The target is a putative zinc ribbon domain-containing protein.

Target sequence: MEQKICQSCGMPLEDEKDLGKNSDGSRSADYCCYCFSNGNFIKDETLEEMIESCIPFRISEDCPDAETARINMMSYMPNLKRWRKK

Starting binder: GSSEGLSPAQLAAKMARTRKRINGGIAAYEKKFDEAFAKGDYRKAELALIDLEHYPKWKQYDYRKHKNHPHMQKVFATFDRVIAKFAAMLKAAQ

Folding the sequences together gives this model.
Amino acid sequence: MEQKICQSCGMPLEDEKDLGKNSDGSRSADYCCYCFSNGNFIKDETLEEMIESCIPFRISEDCPDAETARINMMSYMPNLKRWRKK
Amino acid sequence: GSSEGLSPAQLAAKMARTRKRINGGIAAYEKKFDEAFAKGDYRKAELALIDLEHYPKWKQYDYRKHKNHPHMQKVFATFDRVIAKFAAMLKAAQ
């Protein structure tokens, strides 16, 4: 089964509780709860601002520094549903 | 790779460096929260808190093979303490 990712930040979505909420309380099909709540994106931000804020999230053993994290996010985040139209 | 053959001491040193790096990220969000809160910008403080809630979800995934390692458990305990502190501060300010 293909891993589903948040169409705003790229976080793997493994648990239903990590899904954001629409205005009617139903779970978002596309976005995590840290990006999307009550039918809206929580932050009014540019893609560049999102990438900068996510750098600490993406540093790990497989991605050991900020430059690598930034390059990785830039390789896929522009194509996510939230950012594609910009 | 080479990480599969680490002795317990070598693994502990690697996890300690990882904990130090993550604690640095936590401190950066703490600073962001504290600066906003001191100015009375509670919306901005709340956004920093949401980032702190988001951060451990990434780390739970990234380090899922080491989730029971003492250094990782201390990392998640630190997240829990800071998150609870800031949530209480925002609630009290209302």
């Amino acid at each position: 089964m293909e891993q589903k990712i948040c169409q705003s930040c790229g976080m793997p979505l493994e648990d239903e509780k990590d899904l954001g909420k629409n205005s009617d309380g139903s779970r978002s099909a596309d976005y995590c709860c840290y990006c999307f709540s009550n039918g809206n994106f929580i932050k009014d931000e540019t893609l560049e601002e999102m990438i900068e804020s996510c750098i600490p999230f993406r540093i790990s053993e497989d991605c050991p520094d900020a430059e690598t994290a930034r390059i990785n996010m830039m390789s896929y985040m522009p194509n996510l549903k939230r950012w594609r139209k910009k | 790779g080479s990480s599969e053959g680490l002795s317990p001491a070598q693994l502990a040193a690697k996890m300690a460096r990882t904990r130090k790096r993550i604690n640095g990220g936590i401190a950066a969000y703490e600073k962001k929260f504290d600066e906003a809160f001191a100015k009375g910008d509670y919306r901005k403080a709340e956004l920093a808190l949401i980032d702190l809630e988001h951060y451990p979800k990434w780390k739970q995934y990234d380090y899922r093979k080491h989730k029971n390692h003492p250094h990782m458990q201390k990392v998640f305990a630190t997240f829990d303490r800071v998150i609870a502190k800031f949530a209480a501060m925002l609630k009290a300010a209302q």

All structures and binding outcomes described here are computed predictions, not measurements.

## Variant 1

The binder changes are Lys14→Glu, His54→Phe and Tyr63→Val. In the starting design, the first baseline, Lys14 forms a salt bridge with target Glu61, His54 lies against target Cys9, Met11, Tyr34 and Phe57, and Tyr63 grazes target Ser60 and Glu61.

The predicted loss is large, and no reliable complex emerges. Repulsion from Glu61 or loss of histidine's compact, polar ring could be responsible.

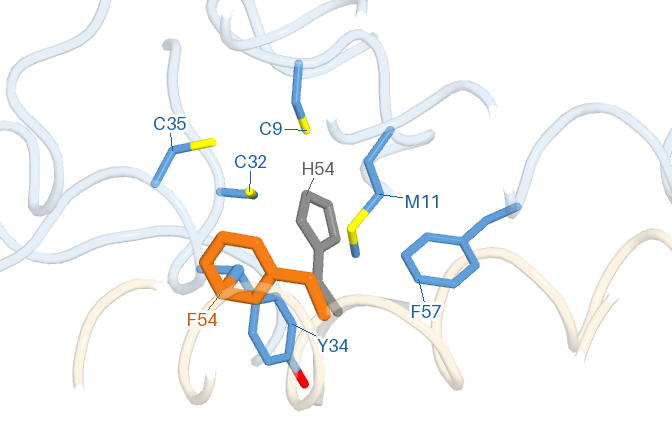
His54→Phe, with the old side chain gray, the new one orange, and target residues including Cys9, Tyr34 and Phe57 blue. These views use one predicted model apiece and draw its polar contacts as dashes; the text counts only contacts that most of the models share.

## Variant 2

Asp51→Glu, Trp58→Gln and Lys59→Tyr alter the binder's second helix. Asp51 pairs with target Lys43, Trp58 covers target Cys9 through Pro12, Phe57 and Arg58, and Lys59 hydrogen-bonds to the target backbone at Phe57 and Ile59.

Binding is predicted to weaken greatly. Glu51 keeps the salt bridge, but Gln58 only skims the target, Tyr59 disengages and the binder shifts. Losing both nonpolar burial and backbone bonds is the likely cause.

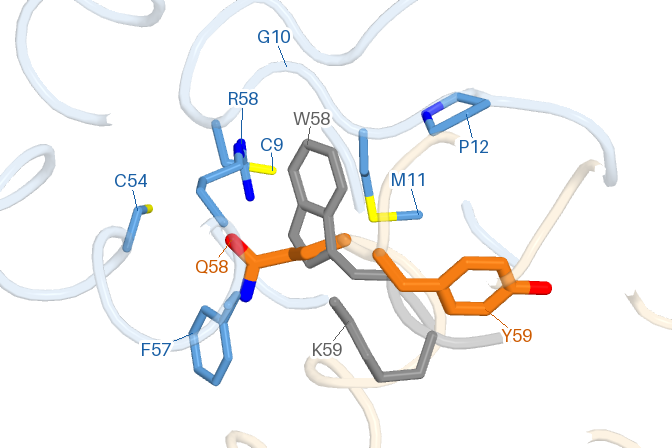
Trp58→Gln and Lys59→Tyr near target Met11, Phe57 and Arg58.

## Variant 3

Tyr55→Phe, Trp58→Glu and Tyr61→Val replace three aromatics. Flanking Trp58, Tyr55 rests on target Pro56 and Phe57, while Tyr61 contacts target Pro12 and Glu14 and hydrogen-bonds to target Gln3.

This is a far poorer predicted binder, with no dependable placement. A carboxylate on the largely nonpolar surface beneath Trp58 is a plausible cause.

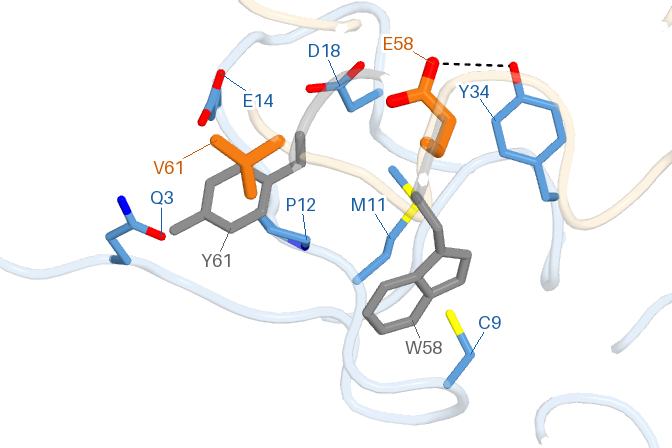
Trp58→Glu and Tyr61→Val near target Gln3, Met11 and Pro12.

## Variant 4

Next come Arg43→Gln, Leu47→Ala and Glu53→Lys. Binder Arg43 hydrogen-bonds to the backbone of target Ile42, Leu47 touches target Lys43, and Glu53 touches target Tyr34.

The modelled interaction gets weaker. Lys53 still meets Tyr34, but Gln43 loses the hydrogen bond and Ala47 scarcely reaches Lys43, suggesting that the shorter side chains loosen this edge.

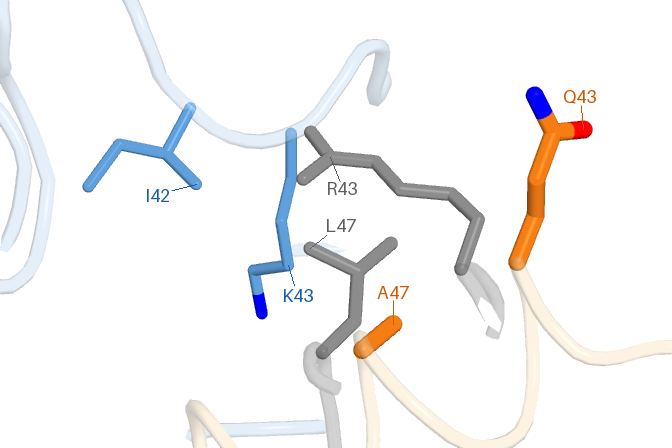
Leu47→Ala and Arg43→Gln beside target Ile42 and Lys43.

## Variant 5

This variant combines Ala12→Asp, Lys14→Val and Glu53→Gln. Ala12 has no stable target contact, Lys14 pairs with target Glu61, and Glu53 leans on target Tyr34.

A predicted gain makes this the baseline. Asp12 stays clear, Gln53 retains Tyr34, and Val14 only brushes Glu61, which gains hydrogen bonds from binder Thr18 and Tyr63 and a salt bridge from binder Arg21. This network may outweigh the lost ion pair, although no single change can be credited.

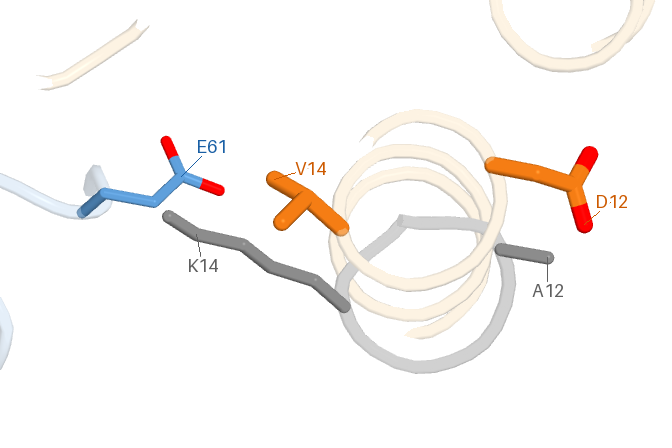
Lys14→Val and Ala12→Asp with target Glu61.

## Variant 6

Ser3→Thr and Gln60→His alter residues without steady target partners, while Val14→Lys restores the lysine near target Glu61.

Together they are expected to reduce affinity sharply. Lys14 pairs with target Asp62, His60 grazes target Ser60, and the binder shifts, separating its Thr18 and Arg21 from Glu61. The disrupted network probably matters, but which change triggers the shift is unclear.

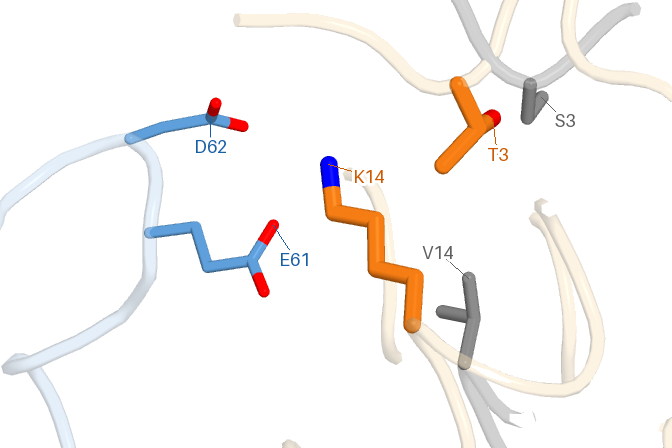
Val14→Lys and Ser3→Thr with target Glu61 and Asp62.

## Variant 7

Ser2→Ala, Gln10→Glu and Pro56→Arg all replace binder residues that lack a consistent target contact.

The result is a better predicted binder and becomes the baseline. Ala2 now meets target Glu61, and binder Lys57 settles against target Asp18. Glu10 and Arg56 make no steady contact, though removing a proline may stabilize the helix that carries most of the interface.

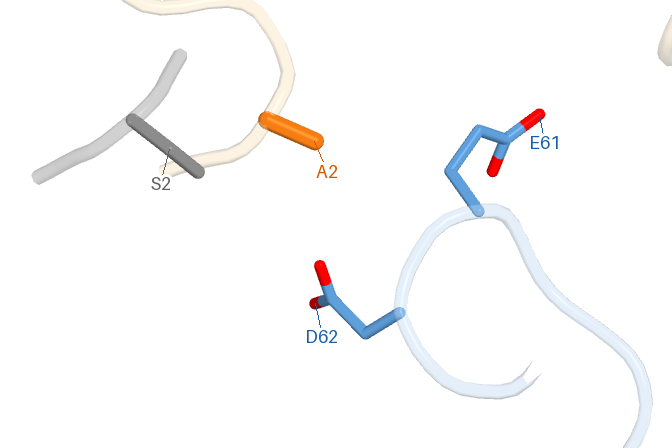
Ser2→Ala near target Glu61 and Asp62.

## Variant 8

The changes are Arg21→Lys, Lys59→Tyr and Tyr61→Val. Arg21 links target Glu61 and the Ile59 backbone, Lys59 also bonds to the target backbone, and Tyr61 bonds to target Gln3.

A predicted loss follows. Lys21 hardly reaches Ile59, while Tyr59 and Val61 touch target Phe57 and Pro12, respectively, without hydrogen bonds. Simple contact apparently cannot replace those polar links.

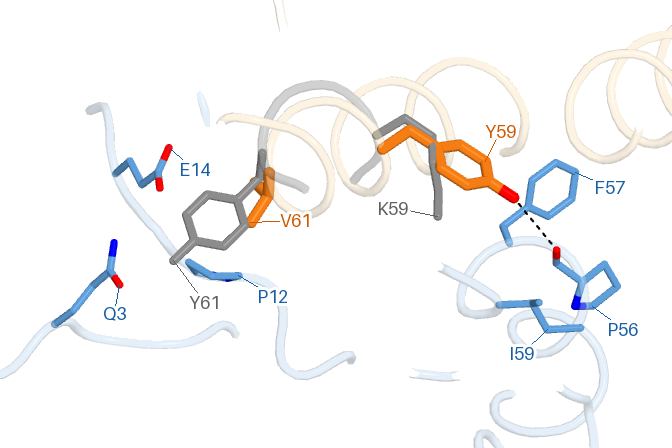
Lys59→Tyr and Tyr61→Val near target Gln3, Pro12, Phe57 and Ile59.

## Variant 9

Arg21→Val, Arg43→Ile and Ile50→Val come together. The arginines hydrogen-bond to the target backbone at Ile59 and Ile42, and Ile50 spans target Tyr34 and Ile42.

Binding is predicted to weaken. Both backbone bonds disappear, and Val50 retains only Tyr34. Binder Arg17 picks up target Glu61, which seems insufficient compensation.

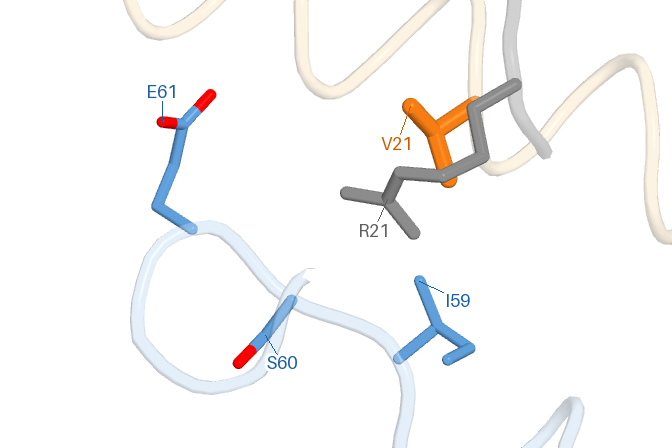
Arg21→Val beside target Ile59, Ser60 and Glu61.

## Variant 10

Arg21→Val, Asp51→Tyr and Lys59→Glu replace charged residues that engage target Glu61, Lys43 and the Phe57 backbone, respectively.

The modelled interaction gets much weaker. Tyr51 hydrogen-bonds to Lys43, but Val21 loses contact and Glu59 makes only glancing ones. Glutamate cannot donate hydrogen bonds to backbone carbonyls as lysine does, which probably contributes.

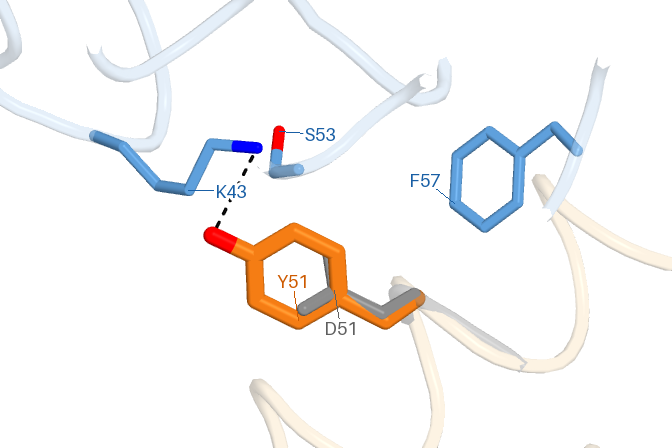
Asp51→Tyr near target Lys43, Ser53 and Phe57.

## Variant 11

Here Arg21→Leu joins Leu47→Val and Gln53→Val. Arg21 holds target Ile59 and Glu61, Leu47 lightly contacts target Ile42 and Lys43, and Gln53 adjoins target Tyr34.

The outcome is a large predicted loss. Both valines contact the target, but Leu21 merely grazes Ile59, and binder Thr18 and Tyr63 lose their bonds to Glu61. Unravelling that network may explain part of the effect.

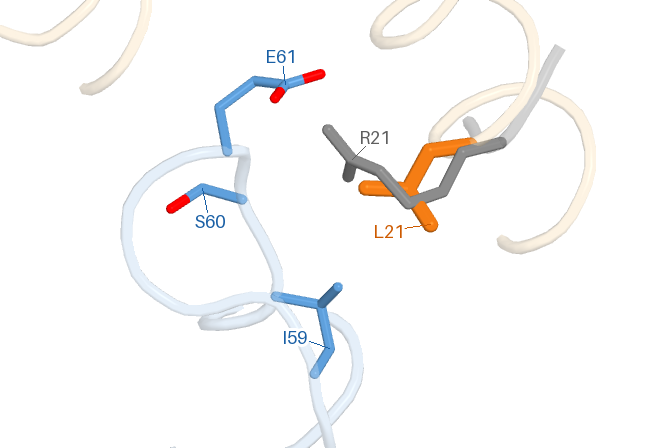
Arg21→Leu beside target Ile59, Ser60 and Glu61.

## Variant 12

This variant carries Val14→Lys, Thr18→Ile and Tyr55→Phe. Val14 touches target Glu61, Thr18 hydrogen-bonds to it, and Tyr55 lies over target Pro56 and Phe57.

Predicted binding is essentially unchanged, so the baseline stays. Lys14 and Ile18 both contact Glu61, although its hydrogen bonds from binder positions 18 and 63 are gone. Phe55 keeps both partners, suggesting that the ring matters more than the hydroxyl.

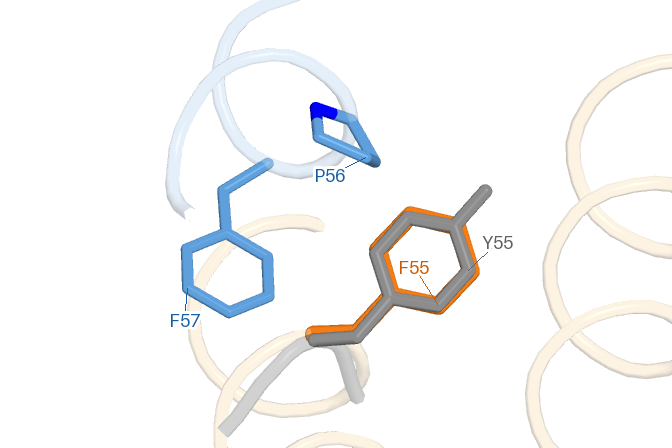
Tyr55→Phe against target Pro56 and Phe57.

## Variant 13

The changes are Tyr29→Phe, His54→Glu and Tyr63→Ser. Tyr29 skims target Ser53, Pro56 and Phe57, His54 sits among target Cys9, Tyr34 and Phe57, and Tyr63 bonds to target Glu61.

They are expected to reduce affinity greatly, and the binder cannot be placed with confidence. Burying a negative charge in the histidine's site is a likely penalty.

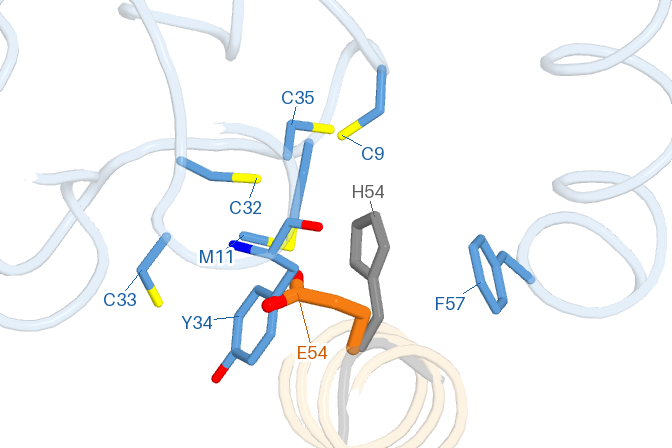
His54→Glu, laid onto the baseline pose, among target Cys9, Tyr34 and Phe57.

## Variant 14

Tyr55→Ile, Trp58→Gln and Lys59→Leu alter three binder residues that all contact target Phe57.

This is a poorer predicted binder. Ile55 and Leu59 still touch Phe57, but the lysine's backbone bonds vanish and Gln58 retains only target Met11. Reduced nonpolar coverage and lost hydrogen bonds probably act together.

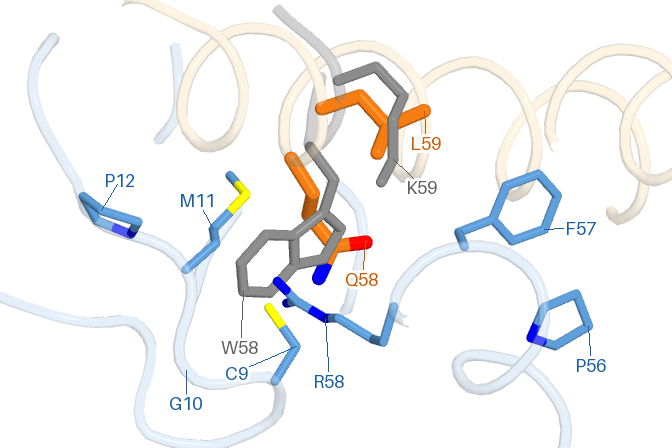
Trp58→Gln and Lys59→Leu near target Met11, Pro56 and Phe57.

## Variant 15

Asp51→Leu, His54→Asp and Lys59→Ala replace the partner of target Lys43, the ring beside target Tyr34, and a donor to the target backbone.

The predicted loss is severe, leaving no trustworthy complex to inspect. An acid may again suit position 54 poorly, but the other changes also remove polar anchors.

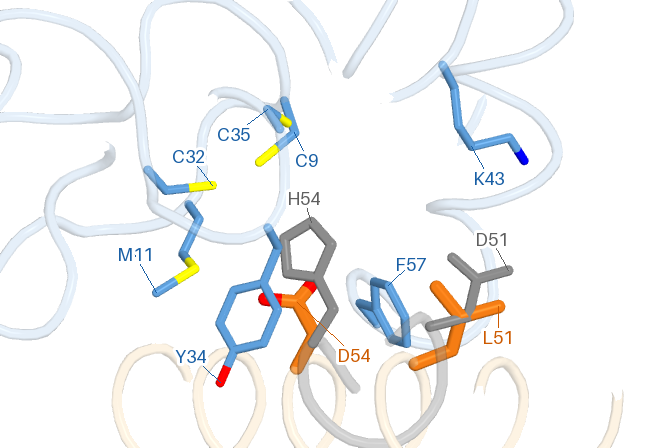
His54→Asp and Asp51→Leu with target Cys9, Tyr34, Lys43 and Phe57.

## Variant 16

Arg21→Met accompanies Lys57→Thr and Trp58→Ile. Arg21 engages target Ile59 and Glu61, and Trp58 covers the patch around target Met11. Lys57 touches target Met11 and Tyr34 and pairs with target Asp18, close to the target's like-charged Lys17.

The modelled interaction holds about level, and the baseline stands. Met21 contacts target Ile59 and Ser60 while binder Arg17 takes over Glu61. Thr57 hydrogen-bonds to Tyr34, and Ile58 touches target Met11 and Phe57. A smaller hydrophobic residue thus seems workable at position 58, at least in this combination.

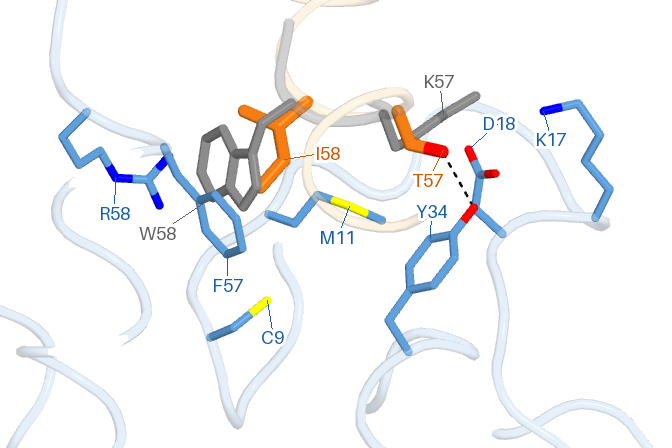
Trp58→Ile and Lys57→Thr near target Met11, Asp18, Tyr34 and Phe57.

## The final design

Variant 7 is best overall and a far better predicted binder than the start. It carries Ala12→Asp, Lys14→Val and Glu53→Gln, followed by Ser2→Ala, Gln10→Glu and Pro56→Arg.

Final binder: GASEGLSPAELDAVMARTRKRINGGIAAYEKKFDEAFAKGDYRKAELALIDLQHYRKWKQYDYRKHKNHPHMQKVFATFDRVIAKFAAMLKAAQ

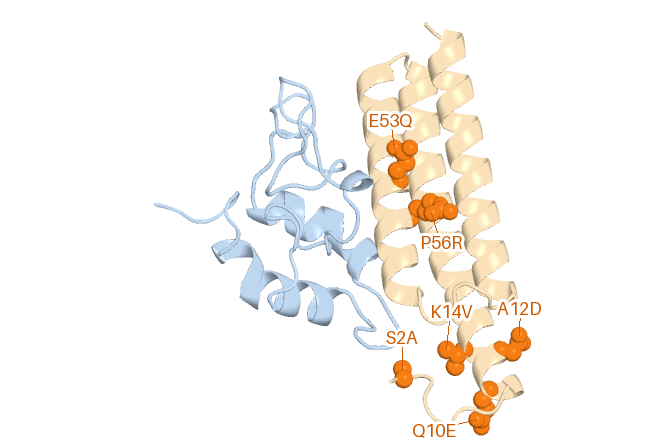
The final complex, with the target pale blue, the binder pale orange, and side chains that differ from the start as orange spheres.

Because the changes come in groups, preferences at single positions are inferences. The predictions favor an interface carried by the binder's second helix: histidine at 54 against target Cys9, Tyr34 and Phe57, an aromatic ring at 55, a hydrophobic side chain at 58 over target Met11, and lysine at 59 to bond with the target backbone.

Around this core, they favor keeping binder Arg43, Ile50 and Asp51 near target Ile42 and Lys43, and binder Tyr61 near target Gln3. Target Glu61 is well served by binder Thr18, Arg21 and Tyr63, although Ile18 and Met21 each appear in a variant of similar predicted affinity. The predictions disfavor acids or phenylalanine at 54, glutamine or glutamate at 58, valine or leucine at 21, and combinations that give up Asp51 or Lys59.